# A nanobody against a thioredoxin-like fold protein

The surface this nanobody covers consists of a helical stretch and the loops beside it, offering aromatic, aliphatic and polar side chains. It belongs to a thioredoxin-like fold domain-containing protein from the Patescibacteria group. Every structure and binding effect described here is predicted by computation, not measured.

Target sequence: MIFFLPYIYIIIGHMVTLQVVTVPGCVECRRFEEWWKVNSAQFPNVKFEEINALEQKGQELVFKYSIFSSPGLIINGDLFSTGGVNTEKLAAKLKEL

Starting binder: QLQLVESGGGLVQPGGSLRLSCAASGFTFSNYWMAWVRQPHGKGLEYIAQILRDSSTIYYSDSVKGRFTISRDNAKNTLYLQMNSLKPEDTAMYYCAKSKHEGSPIVDYKGQGTQVTVSS

Here is the predicted structure of the unmutated complex.
Amino acid sequence: MIFFLPYIYIIIGHMVTLQVVTVPGCVECRRFEEWWKVNSAQFPNVKFEEINALEQKGQELVFKYSIFSSPGLIINGDLFSTGGVNTEKLAAKLKEL
Amino acid sequence: QLQLVESGGGLVQPGGSLRLSCAASGFTFSNYWMAWVRQPHGKGLEYIAQILRDSSTIYYSDSVKGRFTISRDNAKNTLYLQMNSLKPEDTAMYYCAKSKHEGSPIVDYKGQGTQVTVSS
Repeated sequence: MIFFLPYIYIIIGHMVTLQVVTVPGCVECRRFEEWWKVNSAQFPNVKFEEINALEQKGQELVFKYSIFSSPGLIINGDLFSTGGVNTEKLAAKLKEL
Repeated sequence: QLQLVESGGGLVQPGGSLRLSCAASGFTFSNYWMAWVRQPHGKGLEYIAQILRDSSTIYYSDSVKGRFTISRDNAKNTLYLQMNSLKPEDTAMYYCAKSKHEGSPIVDYKGQGTQVTVSS
């Protein structure tokens, strides 16, 4: 049964990073978090990180990506959106990657 | 009434200097993070410098680091930007900005702006 080794090597996928910059009390952030909780299984190659804008890492991301409304979504180091999340566009983007 | 009034912009040659000021009123200036943001023609807003209420933490964009200096005078309710070694790429409308909430780094209120034009 030598085909197991080739199969194991072929299934190595690539990880997509999704960083989400939030602030406490943000309604659109909570809406996105609920959507992600329900839908994240569709995107097994996505490494998800939630980052609080009030903490140092969050402050740095707000400044670096010029985030003027929350949540700020960053996919593979590129700003995807700020403010209310279009989940259809997000899902389409993540499926492309 | 909350106001942020920027001044000190103008036309300057490459390599020149300008000092921007922002007079703040209508809120407790010393409690807020303050920022300079700019908008080049045909582009979106970007942070260029940000300063915490007690000046303990300061952020600069890579494009201005080493050339621009943000400072604040909480007794005078005034924010400053010293701009040295100006380049044509620095041409933009410059805004003084604050967040709605004292603890947030995300700015959502800005003044009318002051134009900076760097041209030979």

Residues are numbered sequentially along each chain, not by an antibody scheme. On the target's helix, Phe63 meets binder Tyr47, Gln50, Tyr59 and Ser61. In a target loop, Phe68 lies against binder Val37, Leu45, Tyr47, Ile106 and Val107. Each trial makes a mutation in the template, meaning the best binder so far.

## The binder's CDR3 loop

Problem 1. Predict the outcome of glycine 103 to arginine on complex formation.

Solution. Complex formation is predicted to be favoured, and Arg103 enters the template. Glycine only grazes target Leu54, whereas arginine rests against it. Its long aliphatic stem probably covers the leucine while its charged tip stays in water.

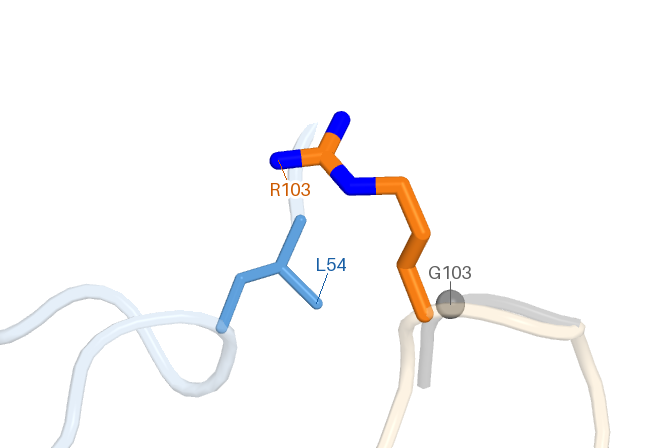
Glycine 103 to arginine beside target Leu54, with the old side chain gray, the new one orange and target residues blue. Only one of the repeated predictions is pictured each time, with dashes for its possible hydrogen bonds; the text counts only contacts that most of the models share.

Problem 2. Is binding gained or reduced with serine 104 to valine?

Solution. Predicted binding is greatly reduced, so the template stands. Serine brushes target Leu54; valine engages target Ala53, Leu54 and Gln59, but the binder shifts. Despite new contacts elsewhere, binder Val37 and Leu45 leave target Phe68, and binder Trp33 trades target Gln59 for Phe63. Valine's branch next to the backbone may be hard to accommodate.

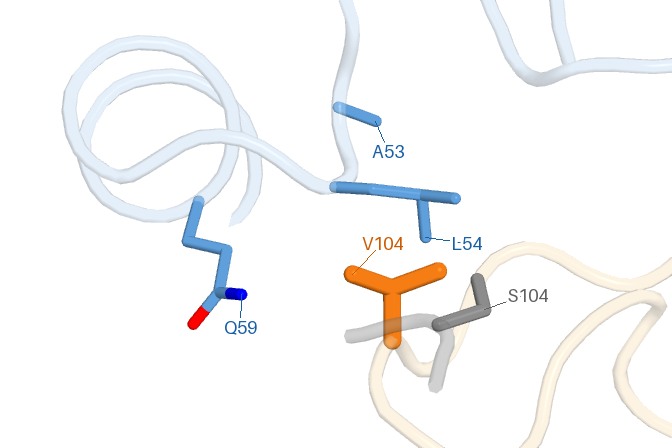
Serine 104 to valine, with target Ala53, Leu54 and Gln59.

Problem 3. Make a call on isoleucine 106 to tyrosine: keep, cut, or indifferent?

Solution. Indifferent; predicted binding is about flat, and Ile106 stays. Tyrosine retains target Val62 and Phe68, adds Val23, Ile67 and Ser70, and hydrogen-bonds to that serine. Losses elsewhere may offset this, including the hydrogen bond from binder Tyr47 to the backbone of target Ile67.

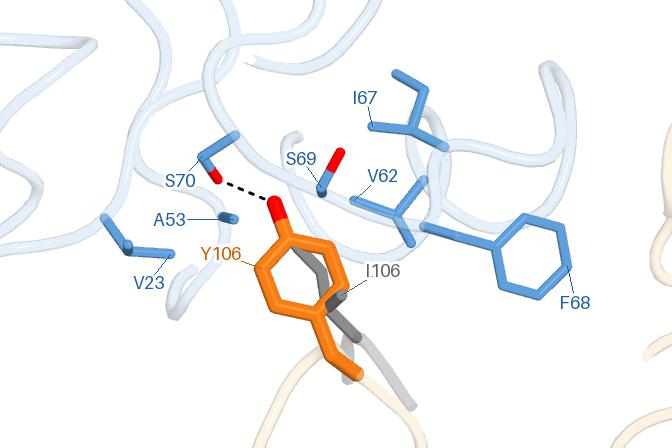
Isoleucine 106 to tyrosine, with target Val23, Val62, Ile67, Phe68 and Ser70.

## The target's helix

Problem 4. Characterise the effect of glutamine 50 to phenylalanine on binding.

Solution. Unfavourable: modelled binding suffers, and Gln50 stays. Both side chains lie against target Phe63, so the contacts do not explain the loss. Pairing two aromatic rings does not guarantee a gain.

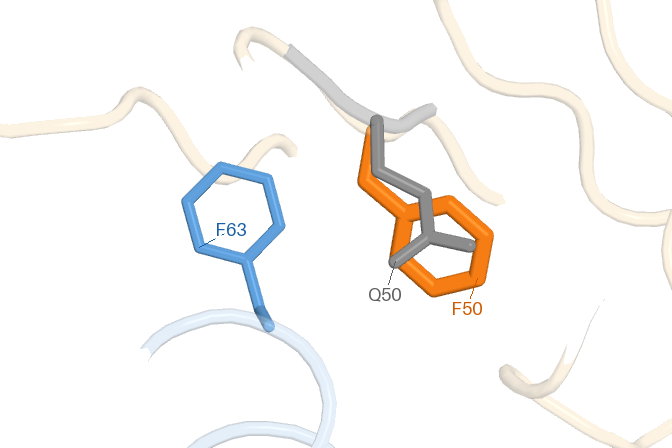
Glutamine 50 to phenylalanine, with target Phe63.

## CDR3 between the target's helix and loops

Problem 5. Say whether isoleucine 106 to methionine hurts or helps binding.

Solution. Neither, by prediction, and the template is unchanged. Flexible methionine keeps target Val62 and reaches Val23, Ser69 and Ser70, but gives up Phe68. Binder Tyr47 also loses its hydrogen bond to target Ile67. The gains and losses appear to cancel.

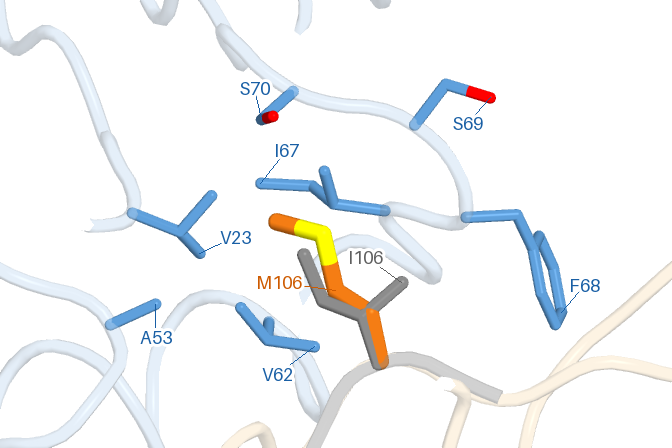
Isoleucine 106 to methionine, with target Val23, Val62, Phe68, Ser69 and Ser70.

Problem 6. Predict how isoleucine 106 to valine affects complex formation.

Solution. Complex formation is predicted to be disfavoured, so isoleucine remains. Valine still meets target Val62 and Phe68, but the bond from binder Tyr47 to target Ile67 disappears. One carbon shorter, valine probably fills the space less well, and it adds no compensating contact.

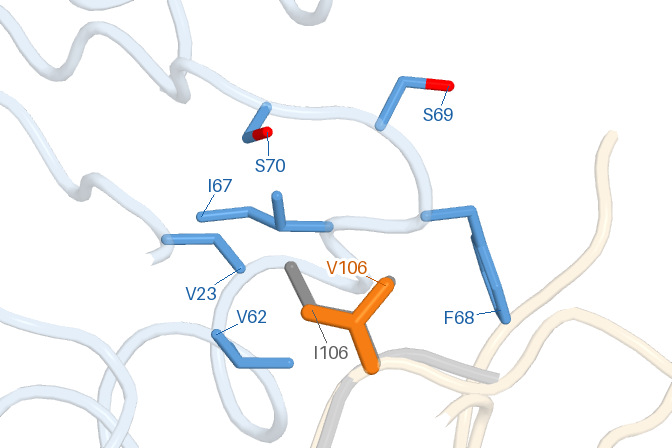
Isoleucine 106 to valine, with target Val62, Ile67 and Phe68.

Problem 7. Is binding gained or reduced with serine 104 to tryptophan?

Solution. Neither; computed binding is about the same, and Ser104 stays. Tryptophan spreads over target Val23, Pro24 and Leu54, where serine hardly reaches the leucine. Bulk alone therefore seems not to explain valine's result here, and extra contact need not bring a benefit.

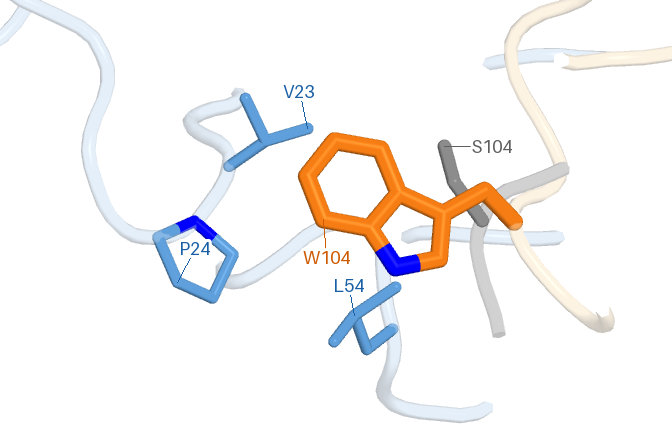
Serine 104 to tryptophan, with target Val23, Pro24 and Leu54.

Problem 8. Make a call on isoleucine 106 to threonine: keep, cut, or indifferent?

Solution. Cut; predicted binding worsens sharply. The binder cannot be placed reliably, so its new contacts are unknown. Threonine is smaller and more polar than isoleucine, plausibly a poor match for hydrophobic target Val62 and Phe68.

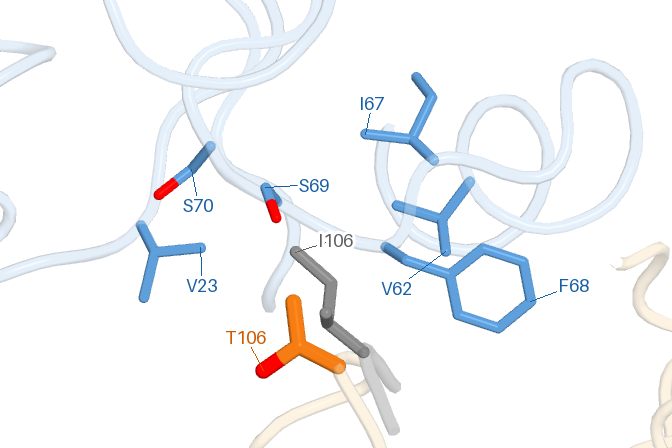
Isoleucine 106 to threonine, with target Val62, Ile67 and Phe68.

Problem 9. Characterise the effect of proline 105 to isoleucine on binding.

Solution. Strongly unfavourable: predicted binding suffers, and Pro105 stays. Proline touches target Ala53, Gln59 and Val62, while isoleucine keeps only Val62. Binder Tyr59 also leaves target Glu60, and binder Tyr47 loses its bond to target Ile67. Proline's ring may hold the loop in a shape that fits this surface.

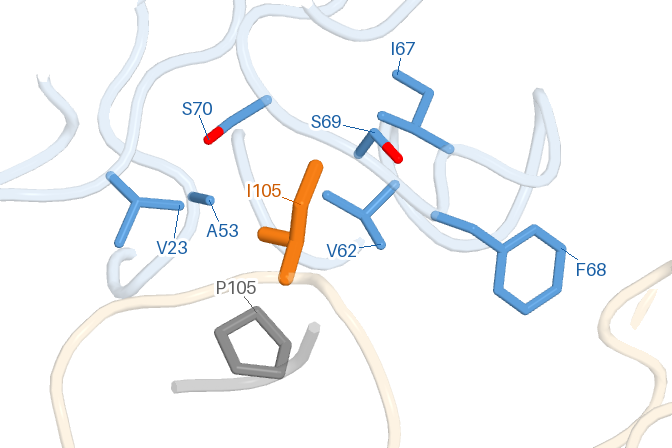
Proline 105 to isoleucine, with the old binder overlaid on the new pose near target Ala53, Val62 and Ile67.

Problem 10. Say whether isoleucine 106 to leucine hurts or helps binding.

Solution. Neither; expected binding is roughly level, and the template stands. Leucine keeps target Val62 and Phe68 and adds Val23 and Ile67. Meanwhile, binder Tyr47 loses its bond to target Ile67, and binder Tyr59 its packing against target Gln59. Several shapes seem acceptable here, given enough hydrophobic bulk.

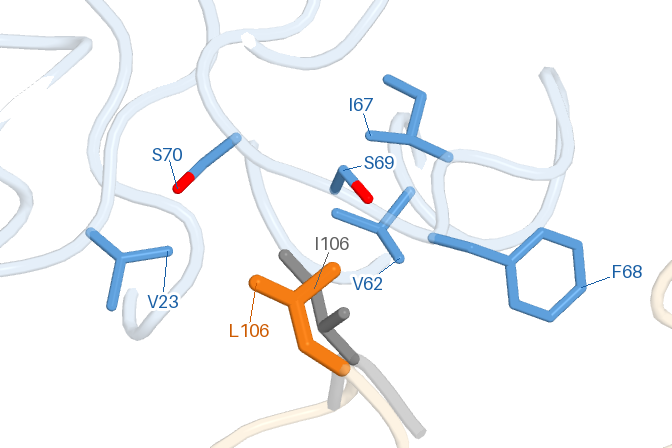
Isoleucine 106 to leucine, with target Val23, Val62, Ile67 and Phe68.

Problem 11. Predict the outcome of proline 105 to phenylalanine on complex formation.

Solution. Complex formation is predicted to be heavily disfavoured, so proline remains. No dependable arrangement emerges to compare with proline's seat on target Ala53, Gln59 and Val62. As with isoleucine, a larger hydrophobic group apparently cannot replace the compact, rigid ring.

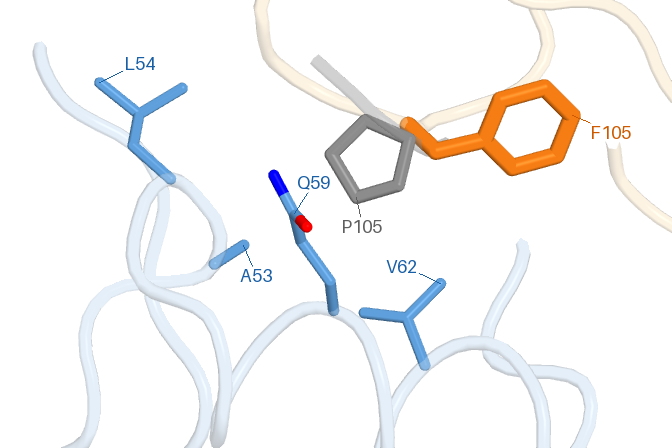
Proline 105 to phenylalanine, with target Ala53, Leu54, Gln59 and Val62.

## Around target Phe68 and Leu54

Problem 12. Is binding gained or reduced with valine 107 to serine?

Solution. Gained, in the prediction, and Ser107 joins Arg103 in the template. Serine touches target Phe68 as valine does, while binder Tyr47 loses its bond to target Ile67, so the contacts do not explain the gain. A smaller, polar side chain may ease crowding beside the ring.

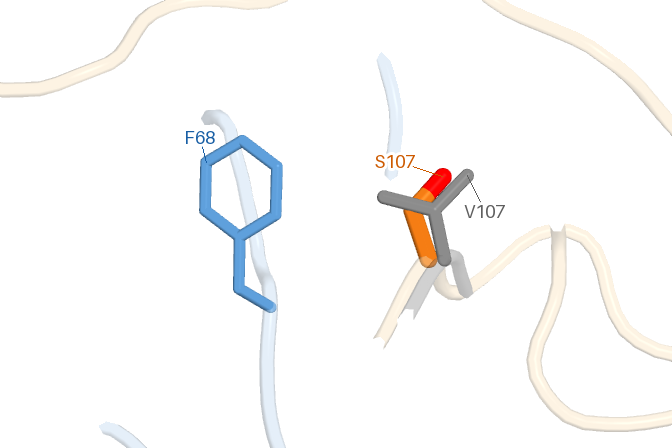
Valine 107 to serine, with target Phe68.

Problem 13. Make a call on serine 107 to leucine: keep, cut, or indifferent?

Solution. Cut; modelled binding is far worse. Serine sits against target Phe68, but leucine yields no trustworthy complex to inspect. The result would fit a shortage of room at this position.

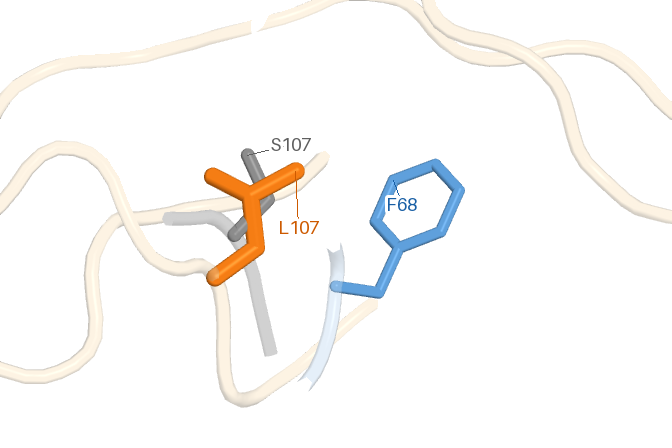
Serine 107 to leucine, with target Phe68.

Problem 14. Characterise the effect of serine 104 to leucine on binding.

Solution. Unfavourable: computed binding suffers, and Ser104 stays. Leucine replaces serine's glancing contact with packing against target Val23 and Leu54, but binder Arg103 loses its hold on Leu54. The two binder neighbours may be competing for one surface.

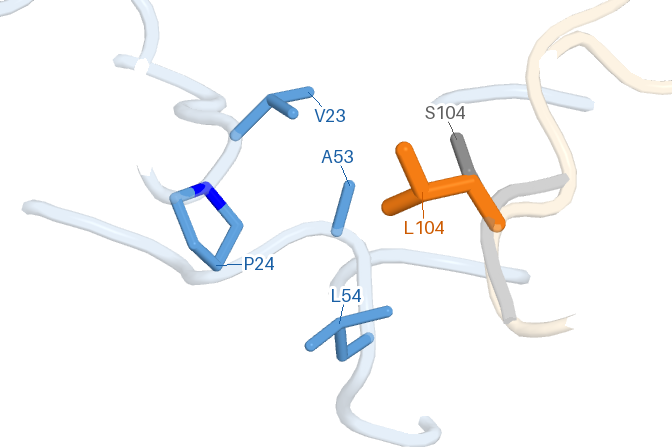
Serine 104 to leucine, with target Val23, Pro24, Ala53 and Leu54.

Problem 15. Say whether serine 104 to isoleucine hurts or helps binding.

Solution. It is predicted to hurt badly, and the template stands. Isoleucine presses on target Ala53 and Leu54, and the binder moves. Binder Gln50 and Tyr59 replace Val37 and Leu45 against target Phe68, while binder Trp33 leaves target Gln59. This echoes valine and points to branching at the beta carbon, which leucine and tryptophan lack.

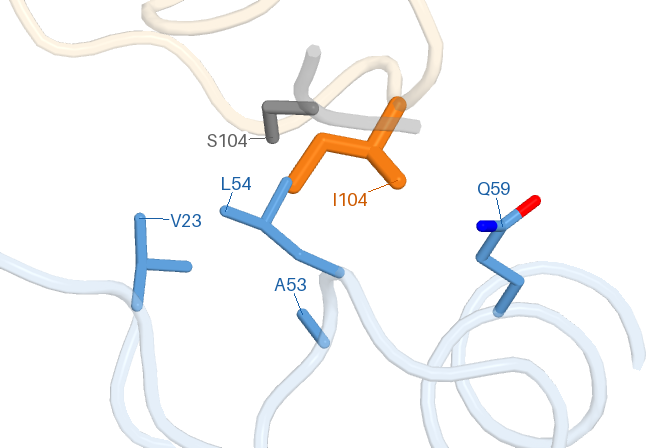
Serine 104 to isoleucine, with target Val23, Ala53, Leu54 and Gln59.

Problem 16. Predict how arginine 103 to isoleucine affects complex formation.

Solution. Complex formation is predicted to be disfavoured, so Arg103 stays. Both residues lie against target Leu54, leaving the difference unexplained by contacts. Arginine's reach, flexibility or charge may matter more than hydrophobicity alone.

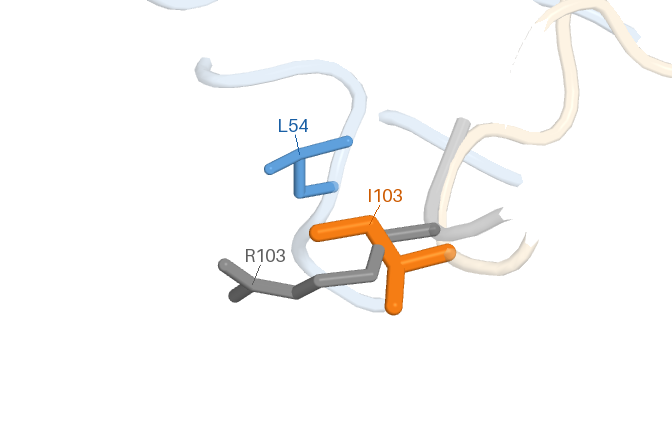
Arginine 103 to isoleucine, with target Leu54.

Problem 17. Is binding gained or reduced with serine 107 to isoleucine?

Solution. Predicted binding is much reduced, and Ser107 stays. Isoleucine keeps the contact with target Phe68, but binder Arg103 comes away from target Leu54. Extra bulk here may disturb the loop several residues away.

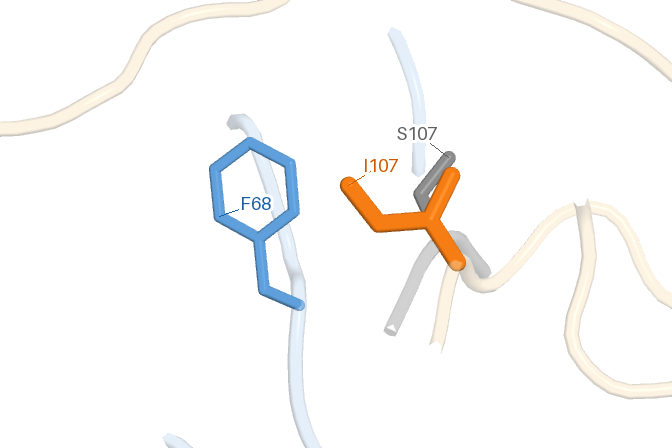
Serine 107 to isoleucine, with target Phe68.

## The whole interface

The best design carries glycine 103 to arginine and valine 107 to serine. It is predicted to bind better than the starting binder, with moderate confidence in the modelled interface.

Final binder: QLQLVESGGGLVQPGGSLRLSCAASGFTFSNYWMAWVRQPHGKGLEYIAQILRDSSTIYYSDSVKGRFTISRDNAKNTLYLQMNSLKPEDTAMYYCAKSKHERSPISDYKGQGTQVTVSS

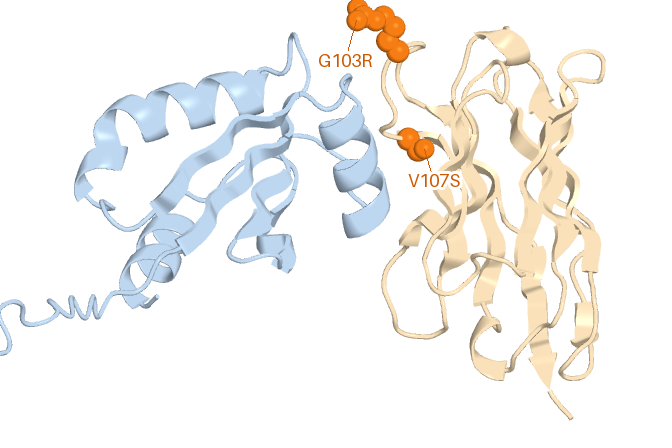
The final complex, with the target pale blue, the binder pale orange and the side chains that differ from the start as orange spheres.

The predictions favour a binder that holds target Phe68 with its Val37, Leu45, Tyr47 and CDR3, and covers target Phe63 with its Tyr47, Gln50, Tyr59 and Ser61. At binder position 50, they prefer glutamine to phenylalanine.

Within CDR3, they favour arginine at 103 against target Leu54, proline at 105, and a small serine at 107 beside target Phe68. Position 106 calls for a largely hydrophobic side chain at least as big as isoleucine, with leucine, methionine and tyrosine doing about as well. At 104, serine suffices and tryptophan is tolerated.

They argue against isoleucine at 103, leucine and especially beta-branched residues at 104, bulky replacements for Pro105, smaller residues at 106, and large aliphatic groups at 107. Added contacts do not appear to make up for moving the binder off its seat on target Phe68.